Substitutions in a minibinder against a SnoaL-like domain-containing protein

The target is a SnoaL-like domain-containing protein from Pseudomonadota.

Target sequence: MGKLYDTYQNLRQASLDRDDEAFLGFLTEDIEYHYHVGTRPLIGKEWVQKFLNKYREVTANPVWRVDNYAEKDNLLFVEGYEEYLDTRTNETIAHPYMGILEFHDGKIAKWRDYFEWDSKKEA

Starting binder sequence: SDLERRIRELAAKVEEDPDAPLDYDEVEELVRELAARIRRGDRGDARTARLIYDLLQILGNLVMFAFFSGDKALIREFRDLDREAEAEFEAAR

Predicted complex (target, then binder):
Amino acid sequence: MGKLYDTYQNLRQASLDRDDEAFLGFLTEDIEYHYHVGTRPLIGKEWVQKFLNKYREVTANPVWRVDNYAEKDNLLFVEGYEEYLDTRTNETIAHPYMGILEFHDGKIAKWRDYFEWDSKKEA
Amino acid sequence: SDLERRIRELAAKVEEDPDAPLDYDEVEELVRELAARIRRGDRGDARTARLIYDLLQILGNLVMFAFFSGDKALIREFRDLDREAEAEFEAAR
């Protein structure tokens, strides 16, 4: 198991545990976070914290599955599946994803999340 | 100017309360008015650069919160406006 992937798994567990302090601790101060590629990224932990606050407020029942990964130099590539309940609409948001994470000094400095967004889980 | 005042007031409102209800038609109008001003050649001064920054922060906030709404049309609309504003700023360099 790769060192970058181990860190990603710990970050994923922190998110599932709703432990924002631990989650942010895996990031650089100037993290460039593309929560959805095609949308302007969030820069810095302050904006990532705002993202986490909203996520906590309006979601439930998270699934963050990792199916495959690869490491090259300081880059981690992952693919998997995500879902969560939107508690405002009672609809499940669900999609496969691919992620590219760039590490600097053992922390995530850039993170790009690629997916075609689908707000509804079909029966 | 009136455009500058409106943008700064809206930016201050969002900074005070990121969840404050906004008039999306007004935000769209302000983006279009600022883009028109930049196209007329008023693009290179610090005052214009600050207005661009303020509008991009507002749009970034709106797009992020719209993402959680599950409303794909709204997300596309604000991303398109955000990209248009960024393109105008880039062209001004």
């Amino acid at each position: 198991m790769g060192k970058l992937y181990d860190t990603y798994q710990n970050l994923r567990q922190a998110s599932l545990d709703r432990d924002d302090e631990a989650f942010l601790g895996f990031l650089t101060e100037d993290i460039e976070y593309h929560y959805h590629v095609g949308t302007r990224p969030l820069i810095g932990k302050e904006w990532v914290q705002k993202f986490l606050n909203k996520y906590r407020e309006v979601t439930a029942n998270p699934v963050w599955r990792v199916d495959n990964y690869a490491e090259k130099d300081n880059l981690l590539f992952v693919e998997g599946y995500e879902e969560y309940l939107d508690t405002r609409t009672n609809e499940t948001i669900a999609h496969p994803y691919m992620g590219i994470l760039e590490f600097h000094d053992g922390k995530i400095a850039k993170w790009r999340d690629y997916f075609e967004w689908d707000s509804k889980k079909e029966a | 100017s009136d455009l500058e005042r409106r943008i700064r007031e809206l930016a201050a409102k969002v900074e005070e309360d990121p969840d404050a209800p906004l008039d999306y038609d007004e935000v769209e109008e302000l983006v279009r008015e600022l883009a028109a001003r930049i196209r007329r050649g008023d693009r290179g001064d610090a005052r214009t650069a600050r207005l661009i920054y303020d509008l991009l922060q507002i749009l970034g906030n709106l797009v992020m919160f719209a993402f959680f709404s599950g409303d794909k049309a709204l997300i596309r609309e604000f991303r398109d406006l955000d990209r248009e504003a960024e393109a105008e700023f880039e062209a001004a360099r």

All structures and effects on binding described here come from computation, not from experiment.

Round 1 changes Gln57 to Trp and Phe68 to Ser, both in binder helix 3. Their predicted effect is to reduce binding sharply. Gln57 only grazes target Arg40 and Trp47, whereas Phe68 rests against target Phe51, Lys54, Tyr55 and Val58. The variant cannot be placed reliably on the target. A small, polar serine probably leaves this largely hydrophobic patch uncovered, although the bulky tryptophan may also contribute. The starting sequence remains the working design.

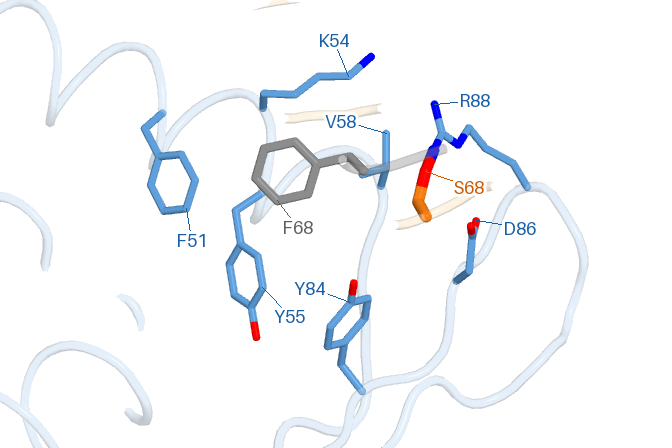
Binder Phe68 to Ser near target Phe51, Lys54, Tyr55 and Val58, with the old side chain gray, the new one orange and target residues blue. These views use one predicted model apiece and draw its polar contacts as dashes; the text goes by what most predictions agree on, which may be fewer bonds.

Round 2 combines Leu56 to Met and Phe68 to Ala in helix 3 with Lys72 to Leu in helix 4. The set likely disfavors complex formation strongly. Originally, the Leu56 backbone hydrogen-bonds to target Arg40, and Lys72 lies against target Trp117 and Asp118. No dependable binding mode emerges for the variant. Loss of the Phe68 ring is again a plausible cause, though it is not isolated.

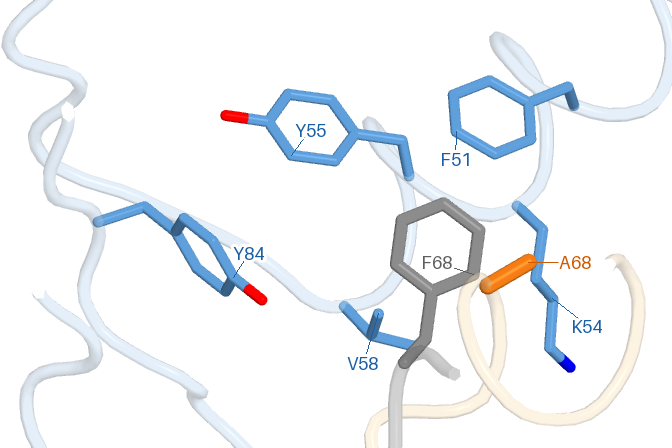
Binder Phe68 to Ala, with target Phe51, Lys54, Tyr55, Val58 and Tyr84.

Round 3 changes binder Leu56 to Ile and, in helix 4, Arg79 to Glu. As a result, predicted affinity decreases. Arg79 hydrogen-bonds to target His36 and leans on target Thr39, contacts that a shorter, oppositely charged glutamate may be unable to reproduce. The variant's placement is too uncertain to confirm this.

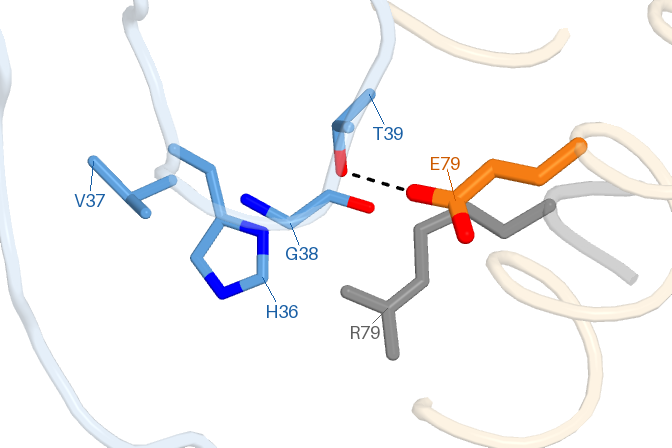
Binder Arg79 to Glu beside target His36, Val37, Gly38 and Thr39.

Round 4 introduces Asp54 to Glu, Met64 to Ala and Phe67 to Met, all in helix 3. Against the working design, this variant likely wins on binding. Binder position 54 has no persistent contact before or after. Ala64 keeps the methionine's contacts with target Tyr35, Leu42 and Phe51 but not Lys50, while Met67 retains target Tyr35 and Trp117 and gives up His36 and Phe115.

The binder also shifts, bringing its Glu15 against target Trp47 and its Phe65 against target Trp47 and Lys50. Binder Asp19 escapes the like charge of target Glu57, while binder Arg83 loses its hydrogen bond to the target Gly38 backbone. Smaller side chains may let helix 3 settle more favorably, but no single substitution can be credited. All three enter the working design.

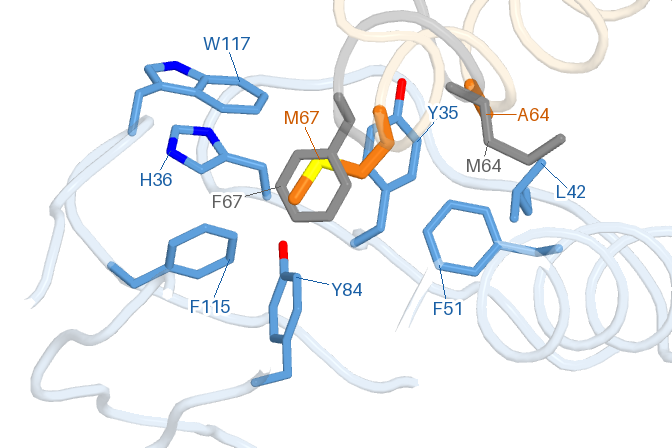
Binder Met64 to Ala and Phe67 to Met, with target Tyr35, His36, Leu42, Phe51, Phe115 and Trp117.

Round 5 pairs Val14 to Ala in helix 1 with Lys72 to Pro in helix 4. In essence, the pair greatly reduces modelled binding. Val14 only brushes target Trp47, but Lys72 forms a salt bridge with target Asp118. Proline removes that charge and can distort a helix, which may explain why no convincing complex is found.

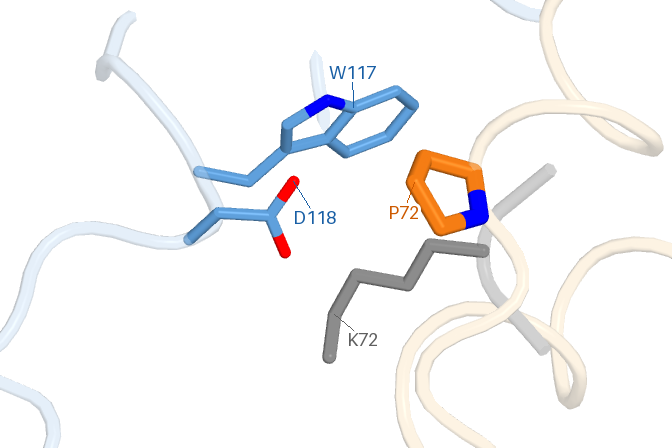
Binder Lys72 to Pro beside target Trp117 and Asp118.

Round 6 changes binder Phe68 to Ser and Arg79 to Phe. Together they likely make complex formation much less favorable. In the working design, Phe68 contacts target Phe51, Lys54 and Tyr55 and makes a backbone hydrogen bond to target Arg88, while Arg79 now merely skims the target. The new contacts cannot be assigned, but the result again suggests a need for the aromatic ring at binder position 68.

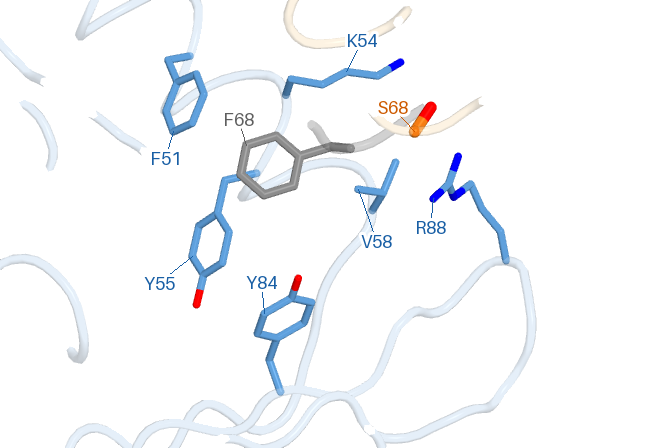
Binder Phe68 to Ser, overlaid on the earlier pose, with target Phe51, Lys54, Tyr55 and Arg88.

Round 7 changes Glu15 to Ile in helix 1, Leu56 to Gly in helix 3 and Asp82 to Ser in helix 4. Computed affinity falls steeply as a result, and the bound arrangement becomes uncertain. Glu15 lies against target Trp47 and Lys50, near the like-charged Glu46. Leu56 packs against target Arg40, with which Asp82 forms a salt bridge. Removing both side chains plausibly leaves that arginine unsupported, and glycine may also loosen the helix.

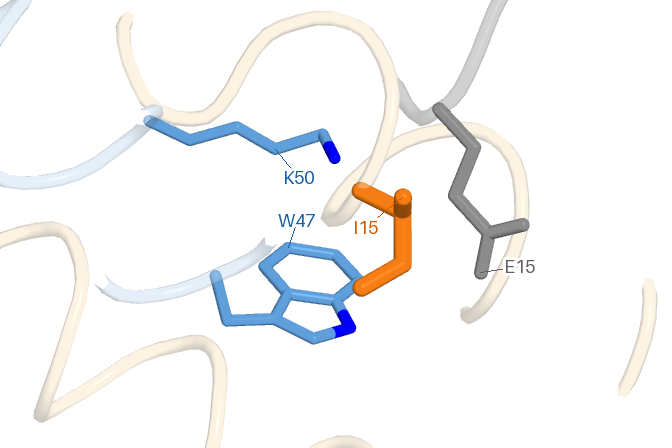
Binder Glu15 to Ile, overlaid on the earlier pose, with target Trp47 and Lys50.

Round 8 tests Ser69 to Phe in helix 3 and Ile75 to Leu in helix 4. The variant likely loses to the working design on binding by a wide margin. Ser69 makes a backbone hydrogen bond to target Arg88, and Ile75 sits against target Trp117. Phenylalanine may crowd the interface, or leucine may fit the tryptophan less well; without a trustworthy model of the variant complex, both remain possible.

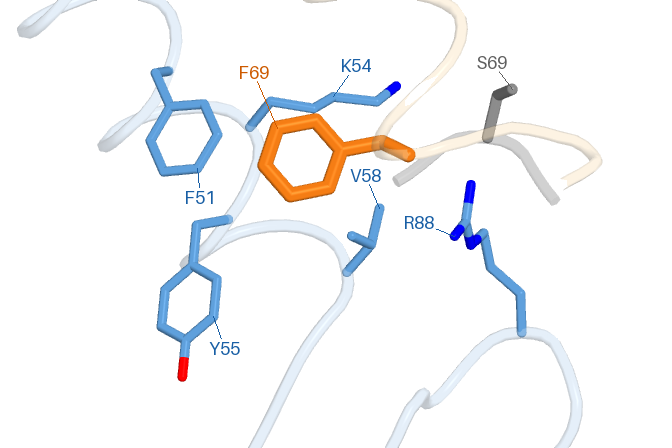
Binder Ser69 to Phe, with target Phe51, Lys54, Tyr55, Val58 and Arg88.

Round 9 alters helix 3 with Leu56 to Asp, Leu62 to Phe and Phe65 to Ile. Their net effect is a large predicted loss of binding, with no well-defined complex. Leu62 has no lasting target contact, but Leu56 rests on target Arg40 and Phe65 on target Trp47 and Lys50. Aspartate offers little nonpolar surface and isoleucine lacks a flat ring, so packing may suffer at both sites.

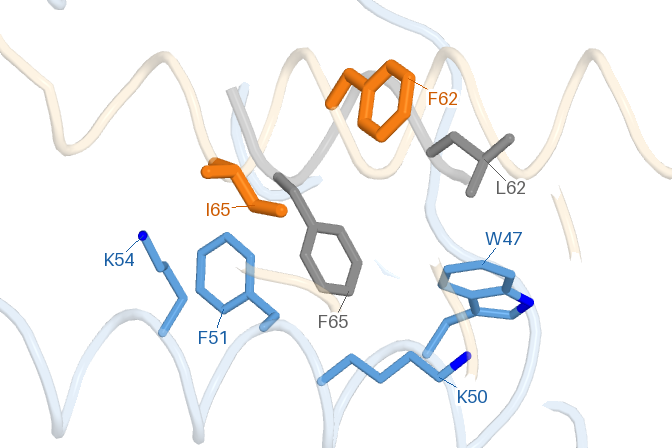
Binder Phe65 to Ile and Leu62 to Phe, with target Trp47, Lys50, Phe51 and Lys54.

Round 10 changes Leu56 to Glu, Gln57 to Glu and Leu62 to Met in the same helix. Complex formation is likely to be strongly disfavored. Leu56 and Gln57 touch target Arg40 and Ile43, respectively, and their replacements cannot be located with confidence. Although an acid might seem suited to the arginine, burying adjacent carboxylates, one beside a hydrophobic isoleucine, could cost more than charge pairing returns.

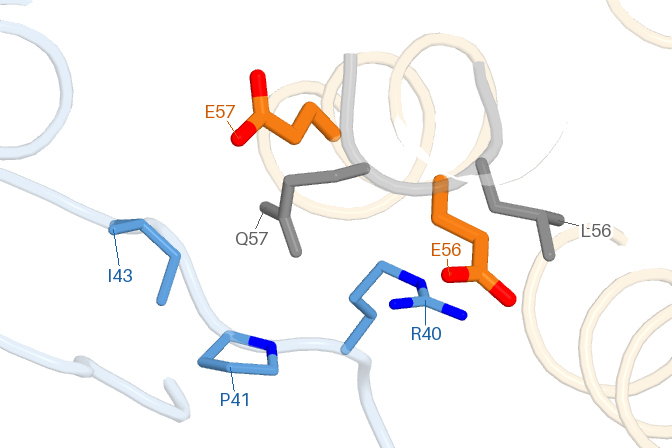
Binder Gln57 to Glu and Leu56 to Glu, overlaid on the earlier pose, with target Arg40, Pro41 and Ile43.

Round 11 changes binder Leu56 to Pro and Asp82 to Tyr. Expected affinity consequently drops a long way, and no reliable binding geometry remains. Both original residues engage target Arg40. Tyrosine cannot supply the aspartate's salt bridge, and proline probably disturbs helix 3, which carries much of the interface.

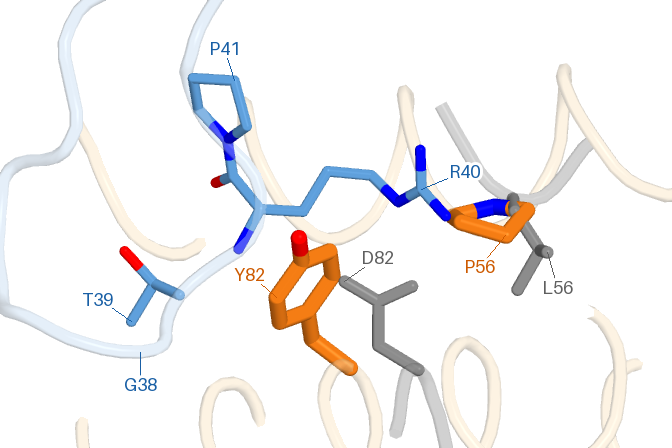
Binder Asp82 to Tyr and Leu56 to Pro, overlaid on the earlier pose, with target Gly38, Thr39, Arg40 and Pro41.

Round 12 introduces Glu15 to Gln and Leu56 to Lys in the binder. The variant likely ties with the working design on binding. Gln15 replaces the like-charge approach to target Glu46 with a hydrogen bond, stays against target Trp47 and makes a backbone hydrogen bond to target Lys50. Lys56 keeps the packing with target Arg40 and adds a backbone hydrogen bond to it, but brings positive charges together. Gains and costs may cancel, and neither substitution is retained.

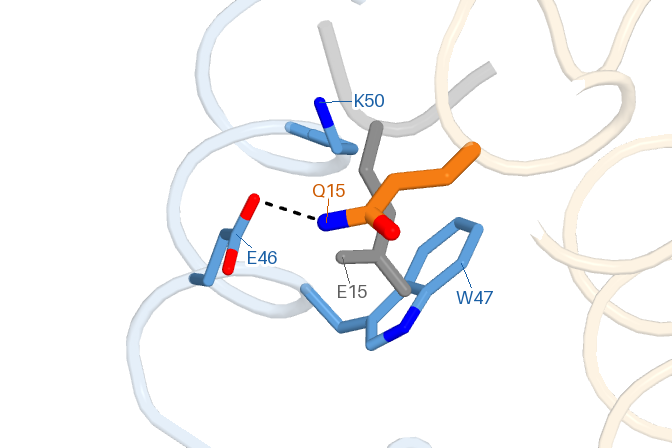
Binder Glu15 to Gln, with the earlier binder overlaid on the new pose, near target Glu46, Trp47 and Lys50.

Round 13 combines Pro18 to Leu, in a binder loop, with Leu56 to Val and Asp82 to Thr. What these do overall is reduce predicted binding. Leu18 reaches target Trp47, where proline had no stable contact. Val56 still lies against target Arg40, and binder Gln57 gains a hydrogen bond to it. Thr82, however, loses hold of that arginine, suggesting that the missing salt bridge outweighs the additions.

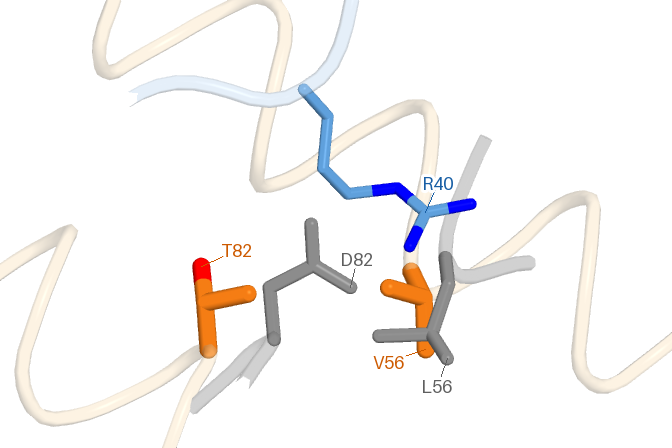
Binder Leu56 to Val and Asp82 to Thr around target Arg40.

Round 14 changes binder Ala64 to Ile and Ile75 to Arg. The pair likely hinders complex formation severely, leaving the binder's placement unresolved. Ala64 fits against target Tyr35, Leu42 and Phe51. This site earlier accommodates a flexible methionine, so isoleucine's branched shape may matter more than its size. Arginine also puts a charge where Ile75 offers a nonpolar surface to target Trp117.

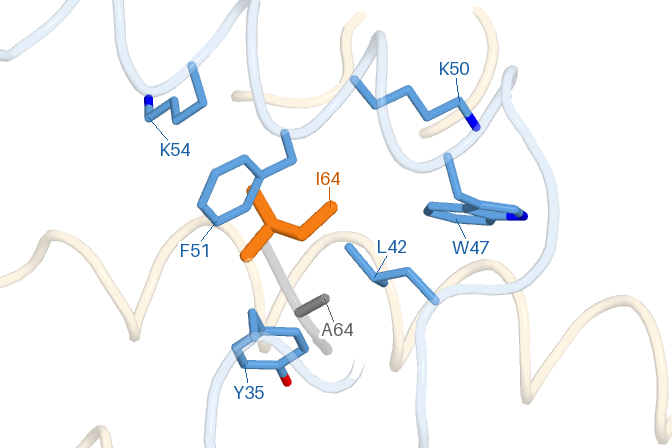
Binder Ala64 to Ile, with target Tyr35, Leu42, Trp47 and Phe51.

Round 15 changes binder Phe65 to Asp and Arg79 to Gly. With these substitutions, modelled affinity decreases greatly, and no credible complex is obtained. Aspartate probably cannot replace the ring that covers target Trp47 and Lys50, despite the lysine's opposite charge. Arg79 makes only marginal contact, although glycine there could destabilize helix 4.

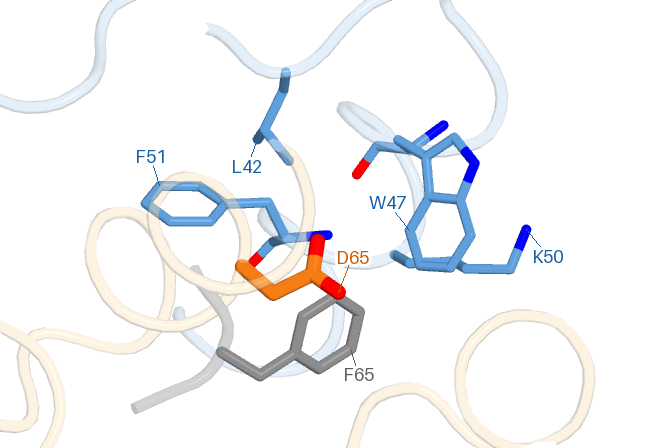
Binder Phe65 to Asp, overlaid on the earlier pose, with target Leu42, Trp47, Lys50 and Phe51.

Round 16 introduces Gly60 to Thr and Ser69 to Ala in helix 3. Against the working design, the variant likely wins on binding by a wide margin. Whereas Gly60 has no consistent contact, Thr60 nestles against target Tyr35 and Leu42, hydrogen-bonds to target Arg40 and makes a backbone hydrogen bond to the same tyrosine. Ala69 loses the backbone hydrogen bond to target Arg88 and only grazes target Asp86, Arg88 and Ile93.

The binder shifts again. Its Glu15 leaves target Glu46 and Trp47 for a salt bridge with target Lys50 and a backbone hydrogen bond to target Lys54. Binder Asp19 pairs with target Arg88, while binder Asn61 loses its packing against target Trp47. Threonine's methyl and hydroxyl groups plausibly suit its partly polar site, but its contribution cannot be separated from that of Ala69. Both substitutions are kept.

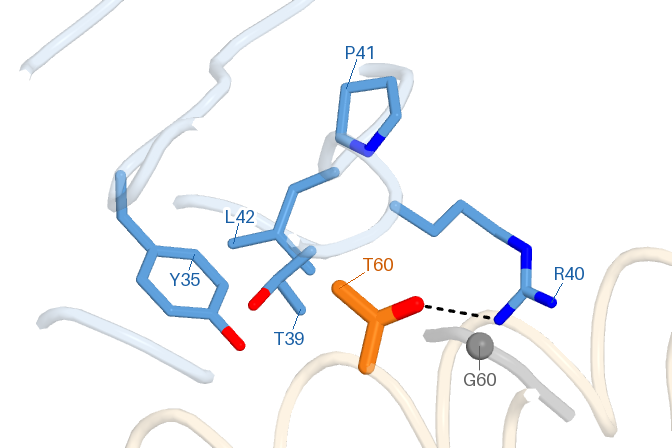
Binder Gly60 to Thr, with target Tyr35, Thr39, Arg40, Pro41 and Leu42.

The best design overall carries Asp54 to Glu, Gly60 to Thr, Met64 to Ala, Phe67 to Met and Ser69 to Ala. Its interface is modelled with confidence, and it is predicted to bind far better than the starting design.

Final binder sequence: SDLERRIRELAAKVEEDPDAPLDYDEVEELVRELAARIRRGDRGDARTARLIYELLQILTNLVAFAMFAGDKALIREFRDLDREAEAEFEAAR

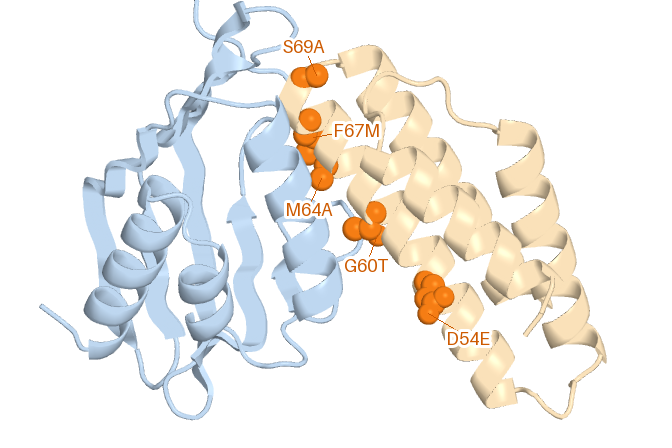
The whole final complex, with the target pale blue, the binder pale orange and side chains that differ from the start as orange spheres.

For this target, the predictions favor an interface carried by binder helix 3, with compact residues beside aromatic ones. Thr60 and Ala64 together fit the target's Tyr35, Leu42 and Phe51, and a flexible Met67 reaches its Tyr35, His36 and Trp117. Binder Phe68 covers target Phe51, Lys54, Tyr55 and Val58, with Phe65 also against that lysine. Binder Tyr53 and Gln57 add packing and hydrogen bonds around target Ile43 and Trp47. Around this core, the favored residues are a nonpolar Ile75 against target Trp117 and complementary charges: binder Asp82 and Glu86 for target Arg40, Lys72 for target Asp118, Glu15 for target Lys50 and Asp19 for target Arg88.

The predictions disfavor binders that lose the rings at 65 or 68 or the acid at 82, replace Ile75, carry isoleucine at 64 or phenylalanine at 69, or place acids at 56 and 57. New prolines or glycines in the contacting helices also accompany weaker predicted binding. Because every round changes several residues at once, each of these preferences is an inference from combined substitutions.